Target, the UPF0102 protein G0Q06_04285 from Oceanipulchritudo coccoides: MGVPEFRQSGGLSAFFTESGWGLMENDRQATGEWGERVAERYLRKREGMRFLERRWIHEHGELDLVMRRETVMVFVEVRVRTGEANALAAYQSIGRHKWRVLRRTALAYLRQCRWRPEAVRFDVVGIRRTGAGKFQDLTHWENVGTFGPRFRF

Starting nanobody (VHH): QVQLQESGGGLVQAGGSLRLSCTVSGRIDSDSDIGWFRQAAGKGREFVAAMDLAEDITYHTDSVKGRFTISKDSAKNTMYLQMNSLKPEDTAVYYCAHMRGSDERLEASNVDNWGQGTQVTVSS

This is the structural model for those sequences.
């Protein structure tokens, strides 16, 4: 996945340049990219977080978002659901194996990062959209506890 | 230059509903947020709800989530705030607000343009 380019335009966003929503090459990939943009905007605007990284890949793992709140590094897993599914469905869809992979990938990120945070945590953002692909609501689970109390980095 | 004109405020009994409108004139970049803040007597202006125009994402403060709905009518350049299940604590002057750039926190200090405000009073 390429690095997004900053673009000045006459009022159109990258989202609107994807005309023909049902004709996207990979609807699941486009849904994931949209979900990450929505989550990042929410975390910046409502939670006061600063963006560090998106779609960071290491071996077989991927971090959706890496954010910062003051001295805390926040790894964010983003889940998109369509229709009337409740918020818990997004959170519950993250199984034990996925959490293990996410934790290992986060540790790899920390080894390469120059910044030494005072703490790290995982958050989950679940986003609901309509069948037409429009934003409906968002649920944010803070500090879901994947590192344990003995974790040191 | 961006101008914002609110309407729809008034007096309503607890449990009732009101719909606020904000007509927007002037040029607005697609990465702007348009929304609503409110100011109760003796307090600062606090965030209520907004729409991120780039992605049509809606944001609500916790105390109004599920009760207030923000929407837009692009053909009329109008934003709406549907307020249901109103409580006396919702009494305030409501201001339409325009915030340029999508990377600012939704706080009063980051608002670039304000409307004149419309009074909403909820009696118990």
């Amino acid at each position: 996945m390429g690095v997004p380019e900053f673009r000045q335009s006459g009022g159109l966003s990258a989202f609107f340049t994807e005309s023909g929503w049902g004709l996207m090459e990979n609807d699941r990939q486009a849904t994931g990219e949209w979900g990450e943009r929505v989550a990042e905007r929410y975390l910046r605007k409502r939670e006061g977080m600063r963006f560090l990284e998106r779609r960071w890949i290491h071996e077989h793992g991927e971090l959706d978002l890496v954010m910062r709140r003051e001295t805390v590094m926040v790894f964010v897993e983003v889940r998109v659901r369509t229709g009337e599914a409740n918020a818990l469905a997004a959170y519950q869809s993250i199984g034990r194996h996925k959490w293990r992979v996410l934790r290992r990938t986060a540790l790899a990120y920390l080894r390469q990062c120059r910044w030494r945070p005072e703490a790290v945590r995982f958050d989950v953002v679940g986003i609901r959209r309509t069948g037409a692909g429009k934003f409906q609501d968002l649920t944010h689970w803070e500090n879901v506890g994947t590192f344990g109390p003995r974790f040191r980095f | 230059q961006v101008q914002l004109q609110e309407s729809g405020g008034g007096l309503v009994q607890a449990g009732g509903s009101l719909r606020l409108s904000c007509t927007v004139s002037g040029r607005i970049d697609s990465d702007s947020d348009i929304g609503w803040f409110r100011q109760a007597a003796g307090k600062g202006r606090e965030f209520v709800a907004a729409m991120d125009l780039a992605e049509d994402i809606t944001y609500h403060t916790d105390s109004v989530k599920g009760r207030f709905t923000i929407s837009k009518d692009s053909a009329k350049n109008t934003m709406y705030l549907q307020m249901n299940s109103l409580k006396p604590e919702d009494t305030a002057v409501y201001y339409c607000a325009h915030m340029r750039g999508s990377d600012e926190r939704l706080e009063a200090s980051n608002v670039d343009n304000w409307g004149q405000g419309t009074q909403v009073t909820v009696s118990s």

The site was a largely basic helical stretch of the target (W34, R37, V38, R41, Y42 and R44 to E47), with G48, F135 and L138 nearby. At the start, binder D33 formed a salt bridge with target K45, binder D52 with R41 and K45, and binder E55 with R37. Binder I57 lay against target V38, R41 and F135, and binder Y59 against Y42, K45 and R46. Numbering is sequential along each chain, without an antibody scheme.

No binding was measured, and every structure and outcome here is a prediction. Each trial made swaps in the template, meaning the best binder up to that point.

Trial 1 made D56->G/E104->H, and the binder showed a predicted gain in affinity. Before and after, position 56 only grazed target F135, and position 104 target K45. The pose moved: binder E55 settled against target R37 and binder H60 made a backbone hydrogen bond to target R46, while binder K65 lost its bond to target L138 and binder D103 its packing on R44. Neither swap could be credited alone, and both entered the template.

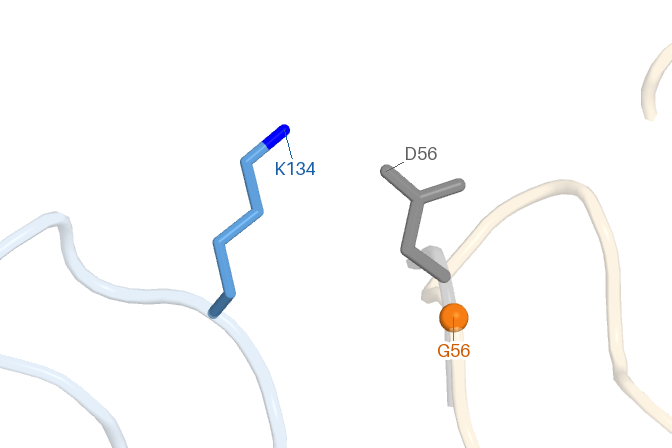
D56->G near target K134, with the old side chain in gray, the new residue in orange and the target in blue. Dashes in these pictures mark polar contacts in a single prediction; the text goes by what most predictions agree on, which may be fewer bonds.

Carrying I57->L in trial 2, the binder was predicted to be far weaker than the template. Isoleucine had fitted against target V38, R41 and F135, whereas leucine gave no reliable pose. The two are the same size, which suggests that this spot depends on where the side chain branches.

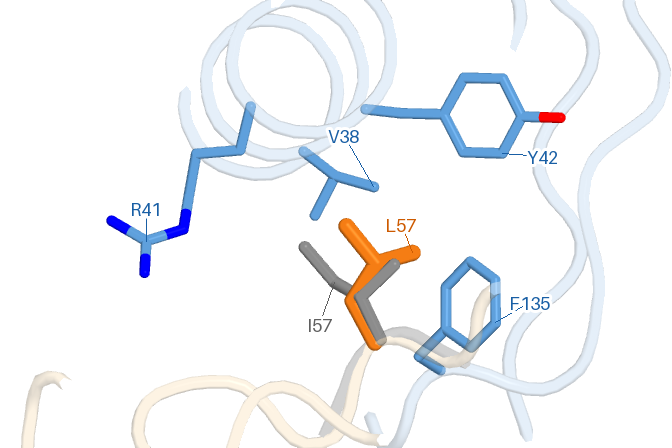
I57->L beside target V38, R41, Y42 and F135.

For trial 3, E55->Y, the prediction was a tighter binder. Glutamate had rested on target R37 and R41 and formed a salt bridge with R37. Tyrosine gave up the bridge but lay against both arginines and reached target W34 and V38, although binder L106 lost its packing on target R46. The ring's broader coverage was probably worth more than the charge pair. Y55 joined the template.

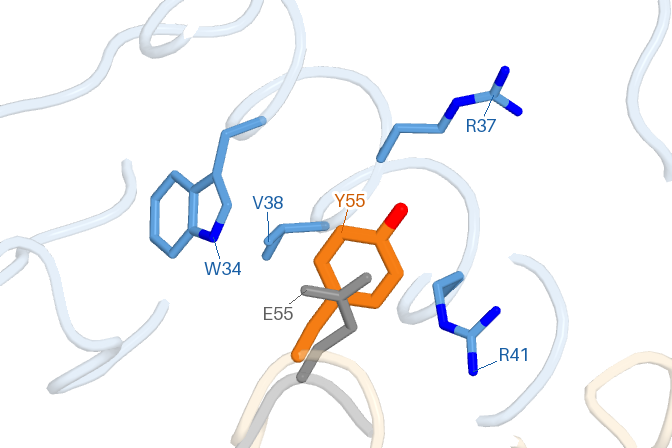
E55->Y with target W34, R37, V38 and R41.

Built into the template in trial 4, G56->L/L106->P greatly loosened predicted binding. Binder L106 had packed against target K45 and shared a backbone hydrogen bond with it, but the variant could not be placed with confidence. Proline lacks an amide hydrogen and restricts the backbone, while leucine at 56 adds bulk near target F135, so either swap could have been responsible.

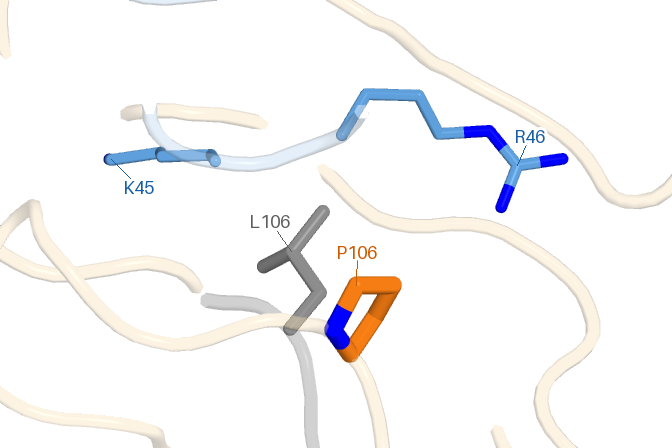
L106->P beside target K45 and R46.

After Y59->E in trial 5, the binder showed a large loss in computed affinity. The tyrosine had spanned target Y42, K45 and R46, and no dependable pose emerged with glutamate. An acid might seem suited to these basic neighbors, but their long aliphatic stems apparently needed a ring to lie against.

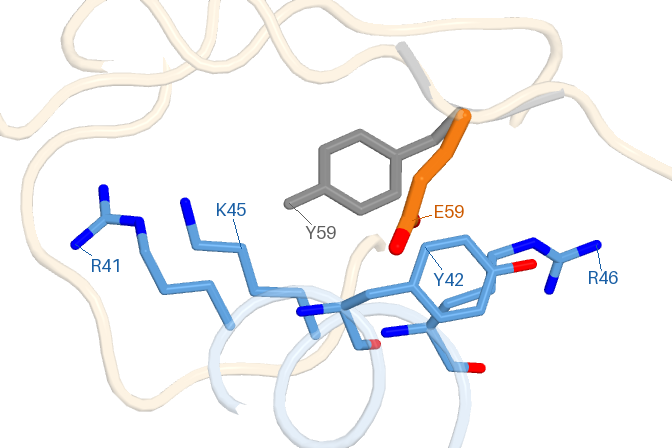
Y59->E with target R41, Y42, K45 and R46.

With S102->E/H104->D, the trial 6 binder was expected to be weaker than the template. Position 102 kept its backbone hydrogen bond to target R44, and position 104 went from brushing target R44 and K45 to brushing only K45. The pose shifted, but these small contact changes did not explain the loss.

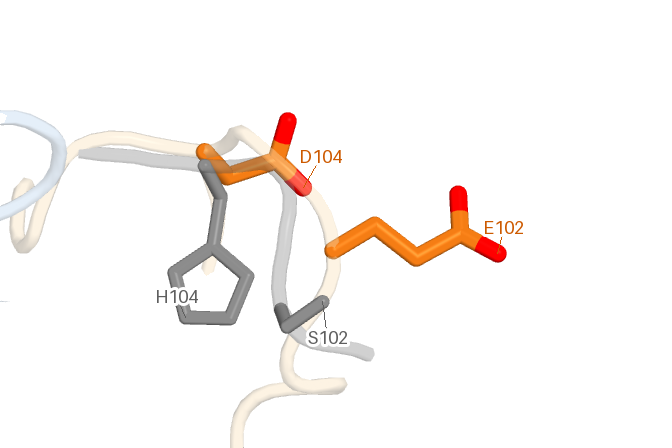
S102->E/H104->D, with the old binder laid onto the new pose.

Trial 7, D33->N, was modelled as a much looser binder. Aspartate had both packed against target K45 and formed a salt bridge with it, whereas asparagine hardly reached it. As the binder moved, its D52 also lost its bridge to K45. New contacts from binder K72 to target W21 and binder D103 to target R44 did not compensate. Since the swap nearly preserves shape, the charge was probably what mattered.

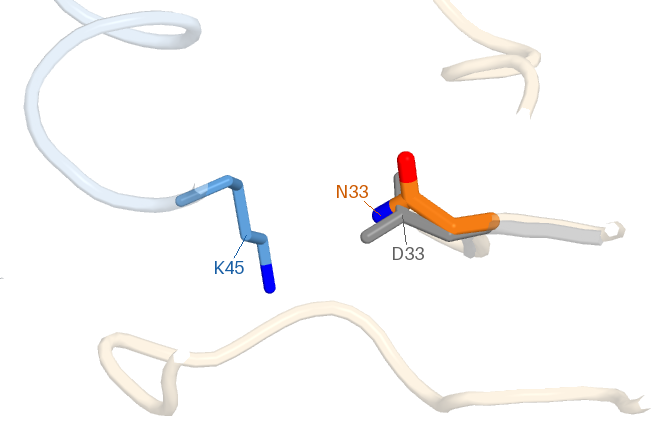
D33->N beside target K45.

Introducing D103->L/L106->K in trial 8 sharply weakened predicted binding. Binder D103 had only skimmed target R44, while binder L106 had held target K45 through packing and a backbone bond. The variant had no convincing pose. Removing an acid and adding a lysine next to a basic helix may have caused repulsion, though the two effects were not separated.

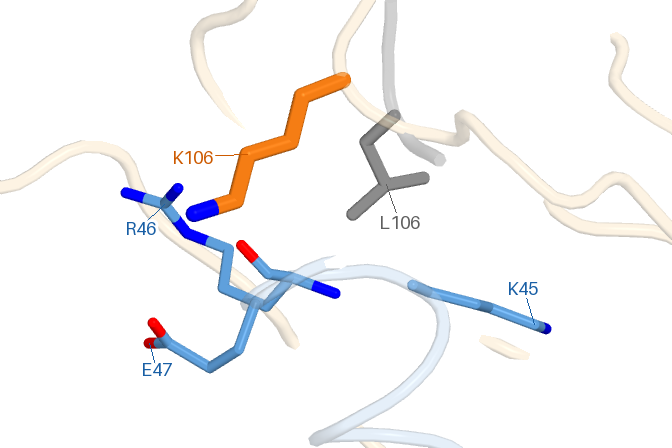
L106->K with target K45, R46 and E47.

After S102->E alone in trial 9, predicted affinity was level with the template, which stayed unchanged. The glutamate kept the backbone bond to target R44 and added a salt bridge to target R41. Binder D103 gained a bridge to R44, but binder D31 lost the one it had with R41, so one acid may simply have replaced another. The loss in trial 6 therefore seemed to come from H104->D, alone or in combination.

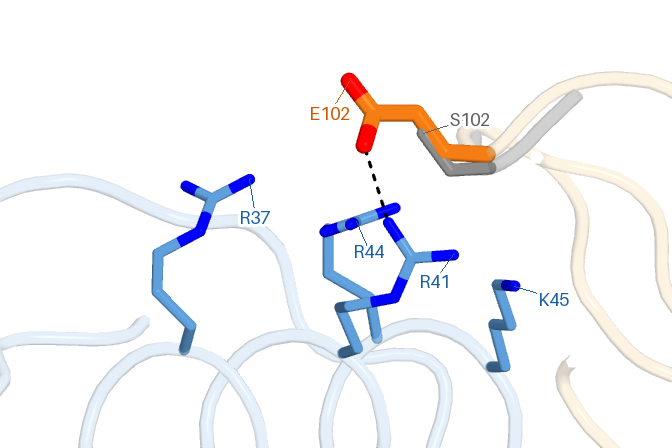
S102->E with target R37, R41, R44 and K45.

Carrying I57->W/H104->I in trial 10, the binder was computed to be much weaker. It had no trustworthy pose. Binder H104 had made only light contact with target R44 and K45, whereas binder I57 had been seated among V38, R41 and F135. Given the leucine result, an oversized tryptophan was the likelier cause, although it was not tested alone.

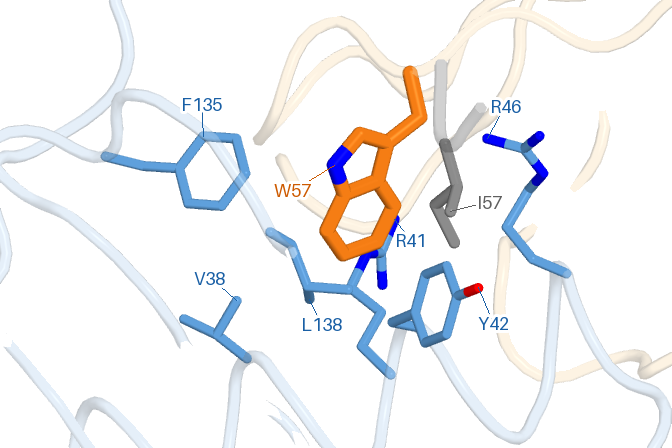
I57->W among target V38, R41, Y42, R46, F135 and L138.

For trial 11, G56->A/D103->L, the prediction was looser binding. Alanine lightly touched target E25 as well as F135, and leucine packed against target R44, which the aspartate had only grazed. The pose changed, bringing binder F47 onto target R46 and binder L53 and K72 onto target W21. The extra packing may have been outweighed by losing glycine's flexibility or aspartate's charge.

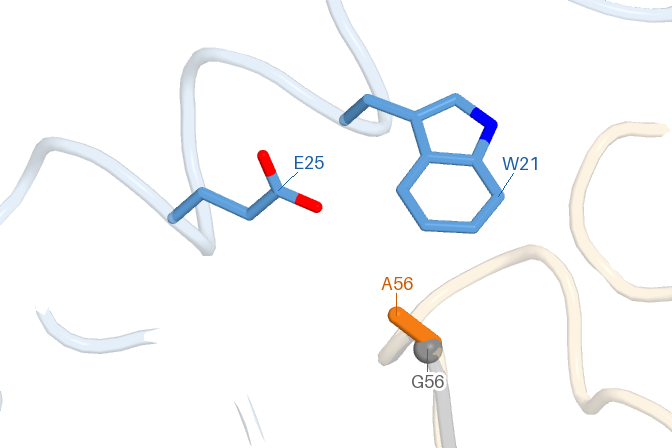
G56->A near target W21 and E25.

Placed in the template in trial 12, D31->S/D52->G severely reduced modelled binding. Both aspartates had formed salt bridges with target R41, and D52 another with target K45. Serine scarcely met R41 and glycine made no lasting contact. In the shifted pose, binder D103 bridged to target R44 and binder H104 made a backbone bond to K45, but these apparently could not replace the lost charge pairs.

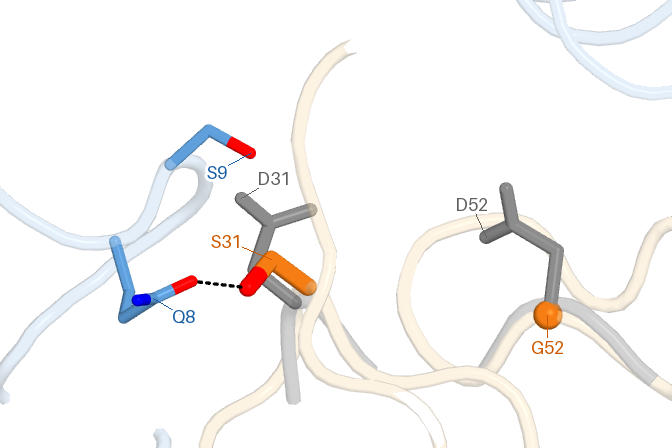
D31->S/D52->G with target Q8 and S9.

After I57->V/G101->D in trial 13, predicted affinity fell steeply. Valine kept target V38 and F135 but no longer reached R41. Position 101, previously just touching target K45, now bridged to R41. The binder moved, gaining contacts with target R44 and R46 but losing the bridge from its D31 to R41 and the bond from its H60 to R46. Either the shorter side chain or competition for R41 could explain the result.

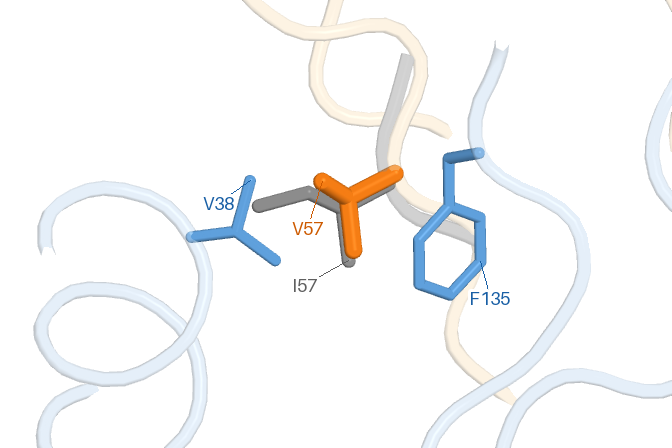
I57->V beside target V38 and F135.

With A54->F/R105->K in trial 14, the binder was predicted to be weaker than the template. Position 54 traded a glancing contact with target R41 for one with target M24, and lysine rested on target G48 as arginine had. The pose shifted and binder D103 gained a bridge to target R44. The contacts offered no clear reason for the loss.

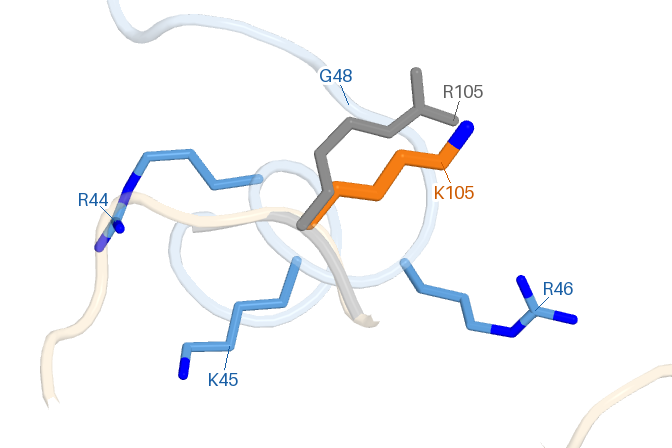
R105->K with target R44, K45, R46 and G48.

Trial 15, Y59->F/M99->R, was computed to bind more tightly. Phenylalanine kept the ring's contacts with target Y42, K45 and R46, so the hydroxyl appeared dispensable. Methionine had made no steady contact, and arginine put a like charge near target K45, normally a liability. Elsewhere, binder I57 gained packing on target Y42 and binder D103 a bridge to target R44, while binder S102 lost its backbone bond to R44. The gain could not be assigned to one swap, and both entered the template.

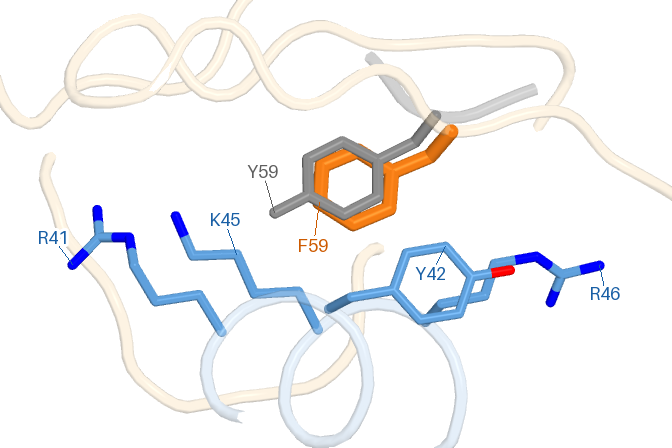
Y59->F with target R41, Y42, K45 and R46.

Engineered into that template in trial 16, F59->Y/S102->P greatly loosened predicted binding. Tyrosine met the same target residues as phenylalanine, and proline made a backbone bond to target R44 where serine had only brushed R44 and K45. However, the pose moved and binder I57 came away from target R41 and Y42. Earlier templates had tolerated tyrosine, which made a stiffened CDR3 a plausible but unproven cause.

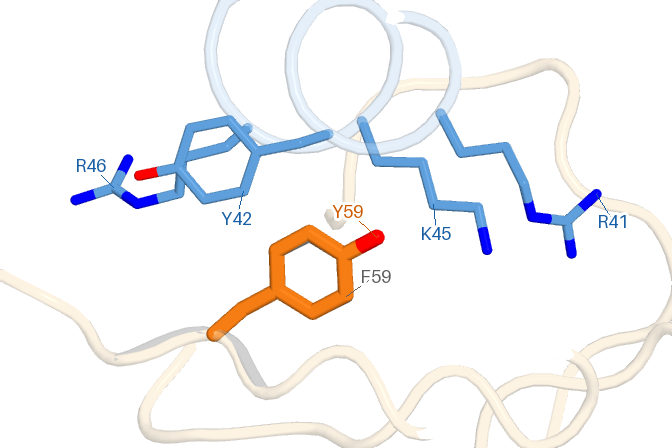
F59->Y with target R41, Y42, K45 and R46.

The best design came from trial 15. It carried E55->Y/D56->G/Y59->F/M99->R/E104->H, had a confidently modelled interface and was predicted to bind far better than the starting nanobody.

Final sequence: QVQLQESGGGLVQAGGSLRLSCTVSGRIDSDSDIGWFRQAAGKGREFVAAMDLAYGITFHTDSVKGRFTISKDSAKNTMYLQMNSLKPEDTAVYYCAHRRGSDHRLEASNVDNWGQGTQVTVSS

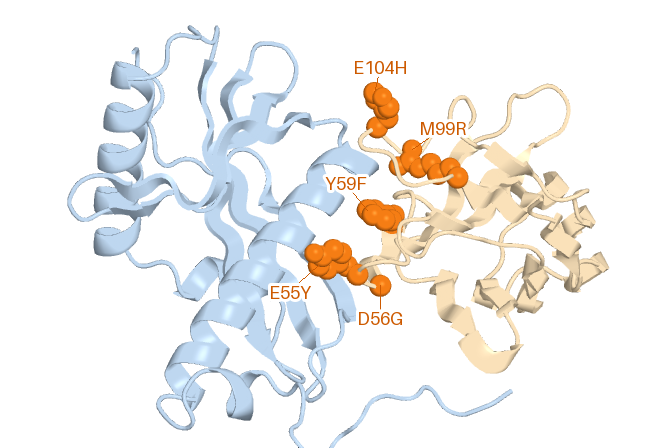
The whole final complex, with the target in pale blue, the binder in pale orange and side chains that differ from the start as orange spheres.

Against this target, the predictions favored a binder that paired with the helix's charges and also covered its nonpolar surface. Binder aspartates 31, 33 and 52 held target R41 and K45, supported by binder D62 at target R46 and binder D103 at target R44. CDR2 supplied the cover: tyrosine at 55 over target W34, R37, V38 and R41, isoleucine at 57 against V38, R41, Y42 and F135, and an aromatic ring at 59 across Y42, K45 and R46. Binder L106 added packing and a backbone bond at target K45. Binder G56, R99 and H104 belonged to the best design, but their individual worth remained unknown.

The predictions argued against neutralizing the acids that faced target R41 and K45, reshaping binder I57, or replacing the ring at 59 with an acid. On the weaker evidence of paired swaps, they also disfavored enlarging binder G56, replacing L106 and putting proline in CDR3. Extra acids brought no predicted gain despite the basic site, whereas an aromatic ring at position 55 did.